Designing an antibody Fv against a helical face of an Hpt domain

This site asks a binder to cover nonpolar side chains on neighboring helices while accommodating the acidic and basic residues around them, which are costly to strip of water without offering a partner. The target is an Hpt domain-containing protein from Candidatus Binatus sp., and the binder is an antibody Fv. All structures and binding outcomes here come from a prediction model, not from measurement.

Target sequence: MSIETASVPAIDMCAITRLAESDELGEQFVTEMIEVFLADLSERVRLIGLQMSHDDRAGIAATAHAVKGSCSHFGAVRLMELSREIEGRVRHEQTDGLRTAIDSMVAETQRVRAALEAYRSSHMRGADG

Starting Fv: VH: QVQLVQSGAEVKKPGSSVKVSCKASGGTFRIAPYHWVRQAPGQGLEWMGGIVLFADERDYNQRFKGRVTITADESTSTAYMELSSLRSEDTAVYYCARTNTFDLYDVELKYWGQGTLVTVSS VL: DIVMTQTPLSLSVTPGQPASISCRSSQSLEDSDGPGELHWYLQKPGQSPQLLIYFRKYRYSGVPDRFSGSGSGTDFTLKISRVEAEDVGVYYCMQNSDDTATFGQGTKLEIK

Modelled complex:
Amino acid sequence: MSIETASVPAIDMCAITRLAESDELGEQFVTEMIEVFLADLSERVRLIGLQMSHDDRAGIAATAHAVKGSCSHFGAVRLMELSREIEGRVRHEQTDGLRTAIDSMVAETQRVRAALEAYRSSHMRGADG
Amino acid sequence: QVQLVQSGAEVKKPGSSVKVSCKASGGTFRIAPYHWVRQAPGQGLEWMGGIVLFADERDYNQRFKGRVTITADESTSTAYMELSSLRSEDTAVYYCARTNTFDLYDVELKYWGQGTLVTVSS
Amino acid sequence: DIVMTQTPLSLSVTPGQPASISCRSSQSLEDSDGPGELHWYLQKPGQSPQLLIYFRKYRYSGVPDRFSGSGSGTDFTLKISRVEAEDVGVYYCMQNSDDTATFGQGTKLEIK
């Protein structure tokens, strides 16, 4: 969307490092968490699309809340902020711009996916080793 | 494919404790939330609590007033529910259940164990 | 705590006829500390419960389109447009707002 948006990292490598250090399995643990997170994120994106098509505002807020909660483990700050914005718009009945906010969130999920997949590829050999 | 296999039926006296086990298959034991749900004979389902191991998070139904303790052993991929100070009304089938996420509040409980009958009688 | 109340507790239906099950929460699920989610489970005789409807109205994988969910706030409904023999069992609504999940008492569906 904006140049400012494109310059913000999708994930925080400090958060990823902390995850790896918090578990005896290290990089293997992070790899497994990424797999579960990306599968969950794909389901949330599918669900919020259905909720938009049915004008299910309470469902949109619930799904955005869940995405926000999942982001914290990987420091996905922008995805978390977009999710918070969506939740807030629904809670305050500010539905103008809601579609744009959801589109932005969906685009950000693709950035997060790409970053986590890149991380997984670059650390796969070390984690297996 | 996730499978949940629970320990066998137990008969307990009032005032004692019971610890039910739930052995999970699969490679994501530490990551997914595990929940415990019970069902008294002829009655409905009652959520007891849940655990997400990697986040070291536990949540309990306050109705049990601290009588329930949920733990897990990653080395054996086994979740446990211990219920103390047993009463006759604790006679129930106890189920473990799991989601495909790591959000403790996502109760799309997709995988269920076979259930464990606990009978509390004098 | 949020209390979920189902009506009726028992329902006897002629095959091919519709069925409707109501679930009412003691407070709005939209105003709870969490976003509030409402799901429906079916427990067929002798089986563990299985997910039927999630987020009020979305059918889980493999659930026939004769099942539909609706509702908001405190009032939720599960409808079966044409009951079949395989639909027998006990239906539970469940909410998962905040840190606590609570089930309704269940509605036993039987074939007349």

Numbering is sequential along each chain and follows no antibody scheme. At the start, heavy-chain Ile31, Phe54 and Phe102 cover a patch around target Phe29, Met33, Val36 and His73, while light-chain Tyr54, Phe55 and Tyr58 gather around target Leu47. Each design is built from, and compared with, the best one so far, which I call the working design.

The first design combines heavy-chain F54R with light-chain R56K and Y58I, and it ranks far worse. Beforehand, Phe54 in CDR-H2 lies against target Phe29, Met33 and His73. In CDR-L2, Arg56 forms a salt bridge with target Asp56, and Tyr58 hydrogen bonds to that aspartate while touching target Leu47, Leu50 and Gln51. The model cannot place the variant reliably, so there are no new contacts to compare. Putting a charge on a nonpolar patch and removing the tyrosine are both plausible costs.

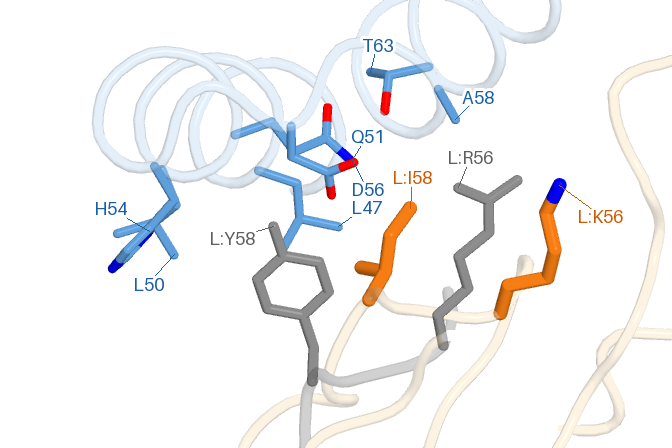
Light-chain Y58I and R56K near target Leu47, Leu50, Gln51 and Asp56, with old side chains in gray, new ones in orange and target residues in blue. Only one of the repeated predictions is pictured each time, with dashes for its possible hydrogen bonds; the text follows the consensus of the predictions, so the two can differ.

Heavy-chain N100F, in CDR-H3, is predicted to diminish binding. The asparagine only grazes target Val36, and the phenylalanine variant has no dependable pose. The loop may tolerate a large ring poorly, but the contacts do not establish a cause. The starting Fv remains the working design.

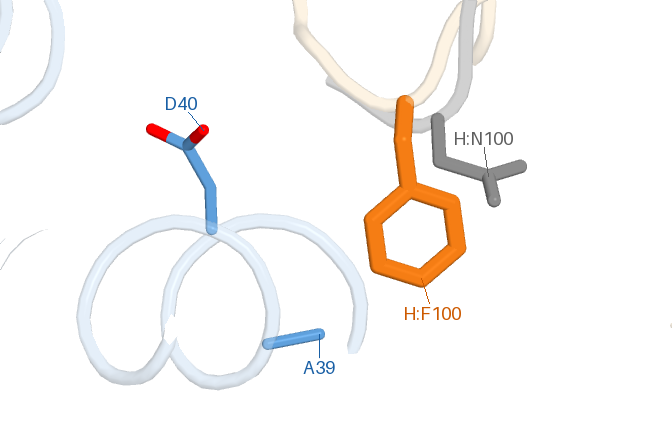
Heavy-chain N100F beside target Ala39 and Asp40.

With light-chain G34P, in CDR-L1, predicted binding is improved. The glycine has no consistent contact, whereas the proline rests on target His65. Light-chain Pro35 shifts from target Ala62 and His65 to Ala58, and light-chain Asp33 gains a salt bridge with target Arg91. Proline restricts a backbone that glycine leaves flexible, so it may hold the loop in a shape that suits this surface. The change is carried forward.

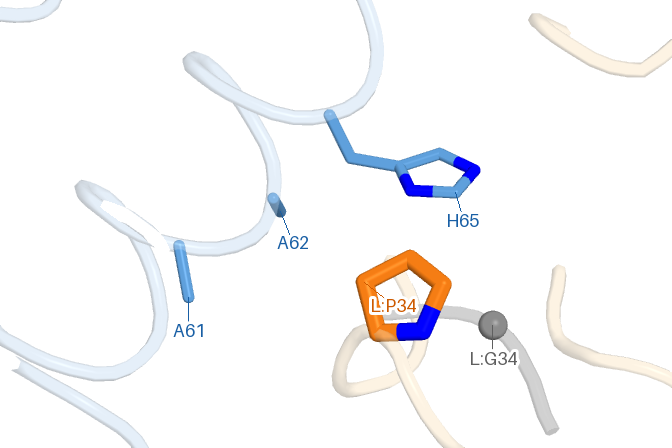
Light-chain G34P with target Ala61, Ala62 and His65.

Pairing heavy-chain N100Y with light-chain Y58T gives a design that is less likely to bind, by the model. The new CDR-H3 tyrosine reaches target Ala39, where the asparagine only skimmed target Val36 and Asp40. The threonine keeps target Leu47 but gives up Leu50, Gln51 and the hydrogen bond to Asp56, and light-chain Tyr54 also slips off Leu47. Threonine is probably too short to span this patch, though either change could contribute. Neither is kept.

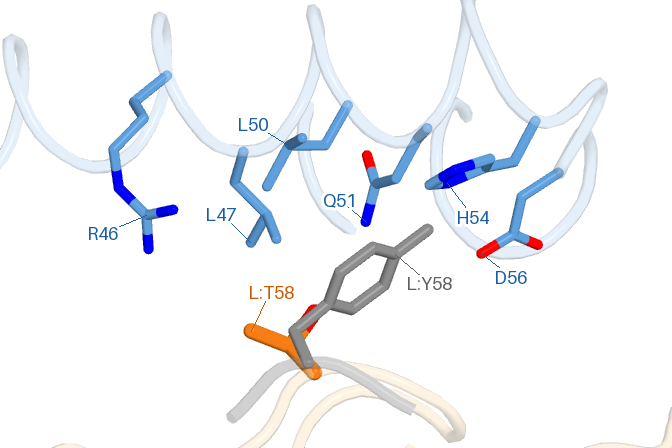
Light-chain Y58T among target Leu47, Leu50, Gln51 and Asp56.

Heavy-chain A32Q together with light-chain Y54W is predicted to boost binding greatly. In CDR-H1, Gln32 reaches target Val36, where alanine had no lasting contact. At the light-chain framework position, Trp54 retains the tyrosine's contact with target Leu47 and extends to Glu43. Both larger side chains seem to fill unused space, and their contributions cannot be separated. The salt bridge from light-chain Arg56 to target Asp56 disappears, which suggests it is dispensable. Both changes enter the working design.

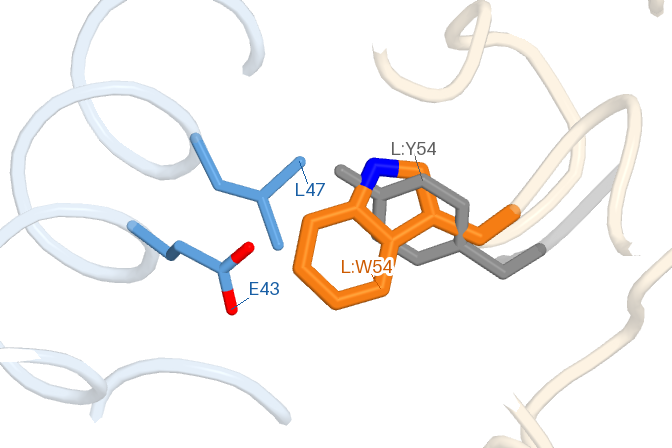
Light-chain Y54W next to target Glu43 and Leu47.

A design carrying heavy-chain T28E and light-chain W54K and F55R is expected to be a much weaker binder. In CDR-H1, Glu28 keeps the threonine's contacts with target Glu32 and Val36 but brings negative charge close to Glu32 and Glu35. Light-chain Lys54 trades the tryptophan's packing for a salt bridge with target Glu43, yet also sits near target Arg46. Light-chain Arg55 keeps target Leu47, loses Ala62 and approaches Arg44, whose salt bridge with heavy-chain Glu108 is lost. Every new charge meets a like charge, so repulsion and lost aromatic surface are reasonable explanations. The changes are dropped.

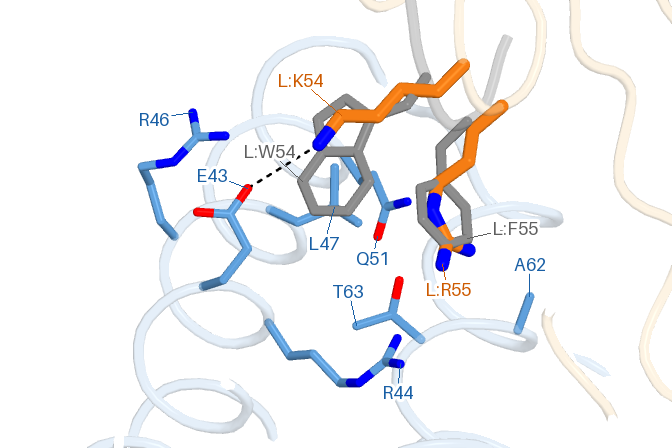
Light-chain F55R and W54K with target Glu43, Arg44, Arg46, Leu47 and Ala62.

Heavy-chain F102I on its own leaves predicted binding essentially unchanged. This CDR-H3 phenylalanine touches target Met33, Val36, Phe37, Ser70, His73 and Phe74, and isoleucine keeps all but Met33 and Ser70. Elsewhere, light-chain Arg56 regains its salt bridge, and light-chain Asp33 is no longer close to the like charge of target Glu87. A sizeable aliphatic side chain apparently can stand in for the ring. The working design stays as it is.

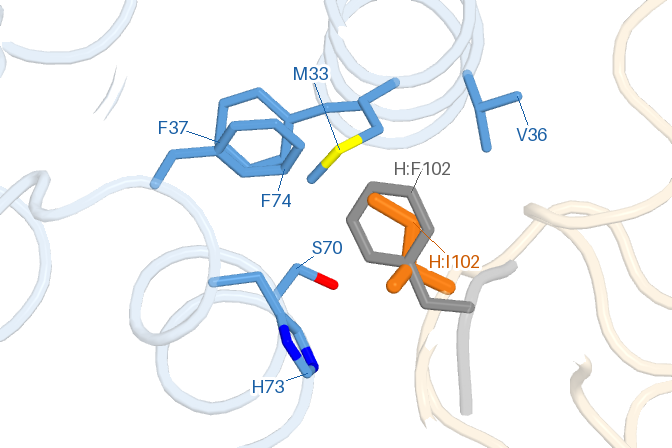
Heavy-chain F102I among target Met33, Val36, Phe37, Ser70, His73 and Phe74.

When heavy-chain T28I is combined with light-chain P34R and Y58P, predicted binding is reduced. Heavy-chain Ile28 adds contact with target Glu35. Light-chain Arg34, however, finds no stable partner where proline lay against target Ala62 and His65, and the neighboring Asp33 loses its salt bridge to target Arg91. Light-chain Pro58 retains only target Leu47 from the tyrosine's footprint. The losses in both light-chain loops probably outweigh any gain, and the design is set aside.

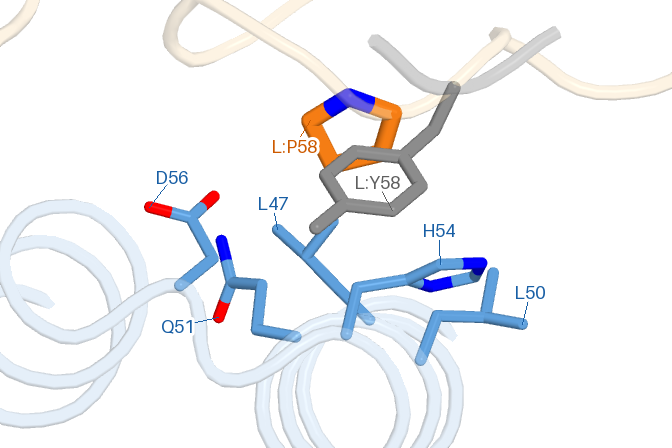
Light-chain Y58P with target Leu47, Leu50, Gln51, His54 and Asp56.

The next design brings together heavy-chain T28H and F102I with light-chain E30D, and it ranks better. Heavy-chain His28 still touches target Glu32 and Val36 and adds a hydrogen bond to Glu35. Heavy-chain Ile102 covers target Val36, Phe37, Ser70 and His73, letting go of Met33 and Phe74. Light-chain residue 30, in CDR-L1, merely brushes target Ala58 before and after. Since F102I alone makes little difference, a hydrogen bond donor at this acidic edge is an attractive explanation, but no design isolates it. All three changes are carried forward.

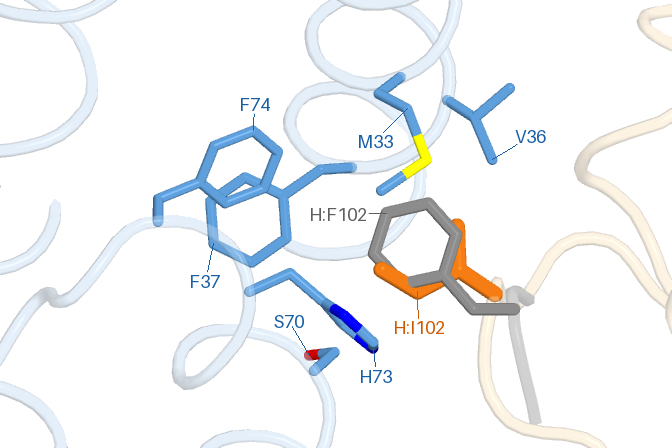
Heavy-chain F102I shown against target Met33, Val36, Phe37, Ser70, His73 and Phe74.

Heavy-chain Q32L ranks about level with the working design. Leucine contacts target Val36 as glutamine does, and heavy-chain His28 picks up packing against target Glu35. This suggests that reaching the valine matters more than having an amide. Glutamine stays.

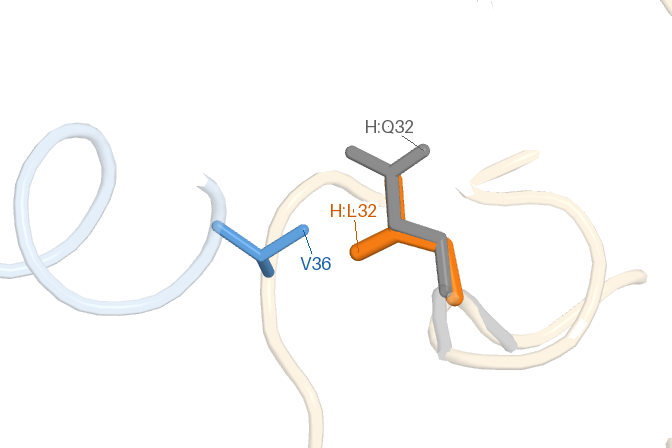
Heavy-chain Q32L beside target Val36.

Heavy-chain I102V plus light-chain W54V is predicted to diminish binding. Heavy-chain Val102 holds on to target Val36 and Ser70 but no longer reaches the rings of Phe37 and His73. Light-chain Val54 makes no persistent contact, where tryptophan covered target Glu43 and Leu47. A salt bridge appears between heavy-chain Asp106 and target Arg44 without making up the difference. Valine is nonpolar but seems too small at one or both positions, and neither change is adopted.

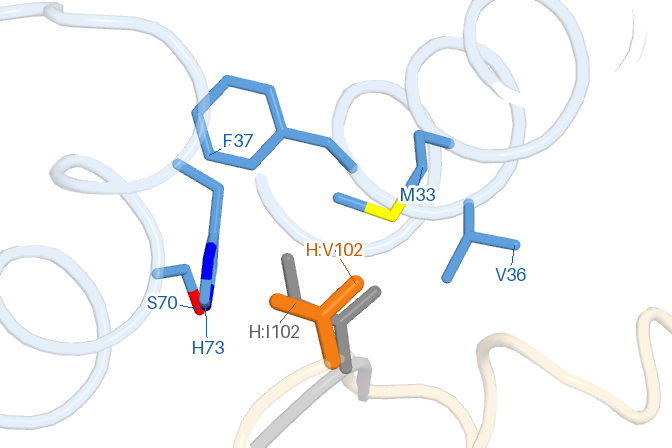
Heavy-chain I102V with target Met33, Val36, Phe37, Ser70 and His73.

With heavy-chain R30H and light-chain P35F, predicted binding is about the same. In CDR-H1, His30 stays on target Phe29 but lacks the arginine's salt bridge to Asp23, and heavy-chain His28 loses its hydrogen bond to target Glu35. Light-chain Phe35 extends the proline's footprint from target Ala58 and Ala61 to Ala62, Val90 and Arg91, while light-chain Asp30 and Ser32 gain backbone hydrogen bonds with that arginine. Gains on one chain may cancel losses on the other. The working design is unchanged.

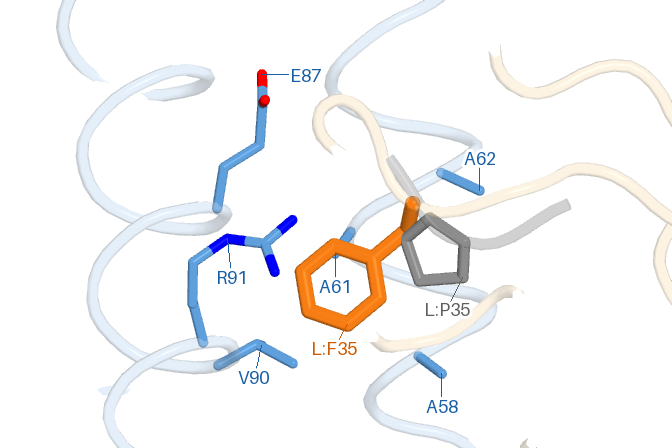
Light-chain P35F near target Ala58, Ala61, Ala62, Val90 and Arg91.

Combining heavy-chain N100D with light-chain F55T and Y58F makes the Fv far less likely to bind, by the model. Light-chain Phe58 preserves the tyrosine's packing but has no hydroxyl for target Asp56, and light-chain Thr55 keeps target Leu47 but loses Ala62. Heavy-chain Asp100 remains a marginal contact, though it places an acid near target Asp40. Heavy-chain Glu108 also ends up near Asp40, and heavy-chain Lys110 loses its salt bridge with target Glu43. Any of these could contribute, despite new contacts from heavy-chain Thr101 and Asp106. None of the changes is kept.

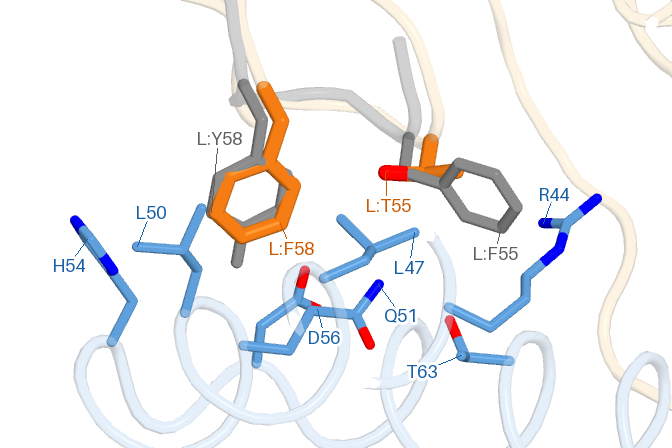
Light-chain Y58F and F55T with target Leu47, Leu50, Gln51, His54 and Asp56.

Heavy-chain I31L with light-chain P35Y and F55L ranks much worse. In CDR-H1, Leu31 keeps target Phe29, Glu32 and Met33 but loses Val36. Heavy-chain Gln32 also leaves that valine, and heavy-chain His28 loses its hydrogen bond, so the different branching may unsettle the loop. Light-chain Tyr35 touches the same alanines as the proline, while light-chain Leu55 retains target Leu47 without Ala62. The cost cannot be assigned to a single change, and all three are discarded.

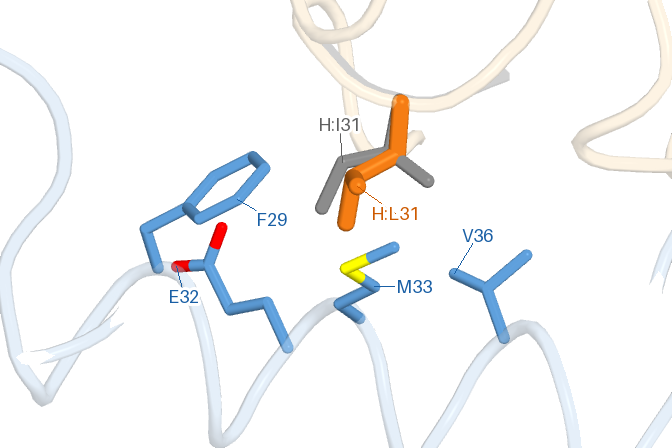
Heavy-chain I31L among target Phe29, Glu32, Met33 and Val36.

The best design overall carries heavy-chain T28H, A32Q and F102I and light-chain E30D, G34P and Y54W. It ranks far better than the start, and its interface is predicted with confidence.

Final Fv: VH: QVQLVQSGAEVKKPGSSVKVSCKASGGHFRIQPYHWVRQAPGQGLEWMGGIVLFADERDYNQRFKGRVTITADESTSTAYMELSSLRSEDTAVYYCARTNTIDLYDVELKYWGQGTLVTVSS VL: DIVMTQTPLSLSVTPGQPASISCRSSQSLDDSDPPGELHWYLQKPGQSPQLLIWFRKYRYSGVPDRFSGSGSGTDFTLKISRVEAEDVGVYYCMQNSDDTATFGQGTKLEIK

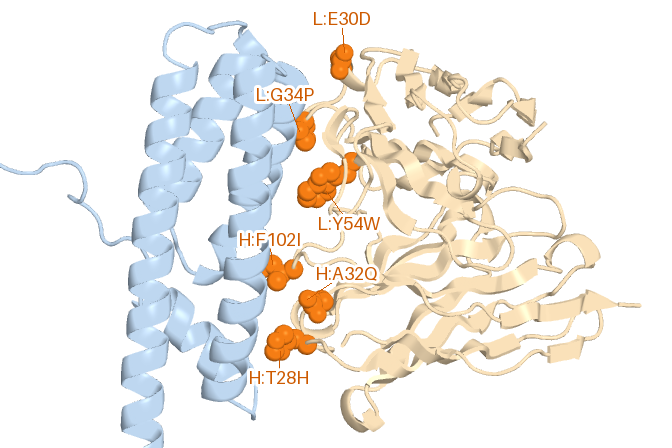
The whole final complex, with the target in pale blue, the binder in pale orange and side chains that differ from the start as orange spheres.

The predictions favor a binder that covers both nonpolar patches with side chains of sufficient reach. On the heavy chain, Ile31, Phe54 and either isoleucine or phenylalanine at 102 cover the region around target Phe29, Met33, Val36, Phe37 and His73, helped by glutamine or leucine at 32. On the light chain, aromatic Trp54, Phe55 and Tyr58 surround target Leu47, with Phe55 also reaching target Ala62 and Tyr58 hydrogen bonding to target Asp56. Light-chain Pro34, against target His65, is the one improvement shown by a change made alone. Around the rim, the favored design pairs heavy-chain His28, Arg30, Glu108 and Lys110 with target Glu35, Asp23, Arg44 and Glu43, respectively, and light-chain Asp33 with target Arg91.

The predictions argue against adding charges beside like charges, shrinking the main nonpolar contacts to valine, and replacing heavy-chain Asn100, despite its faint contact. Every design that replaces light-chain Phe55 or Tyr58, or heavy-chain Ile31 or Phe54, also ranks worse. Those replacements always come with other changes, so keeping these residues is the cautious reading of the predictions.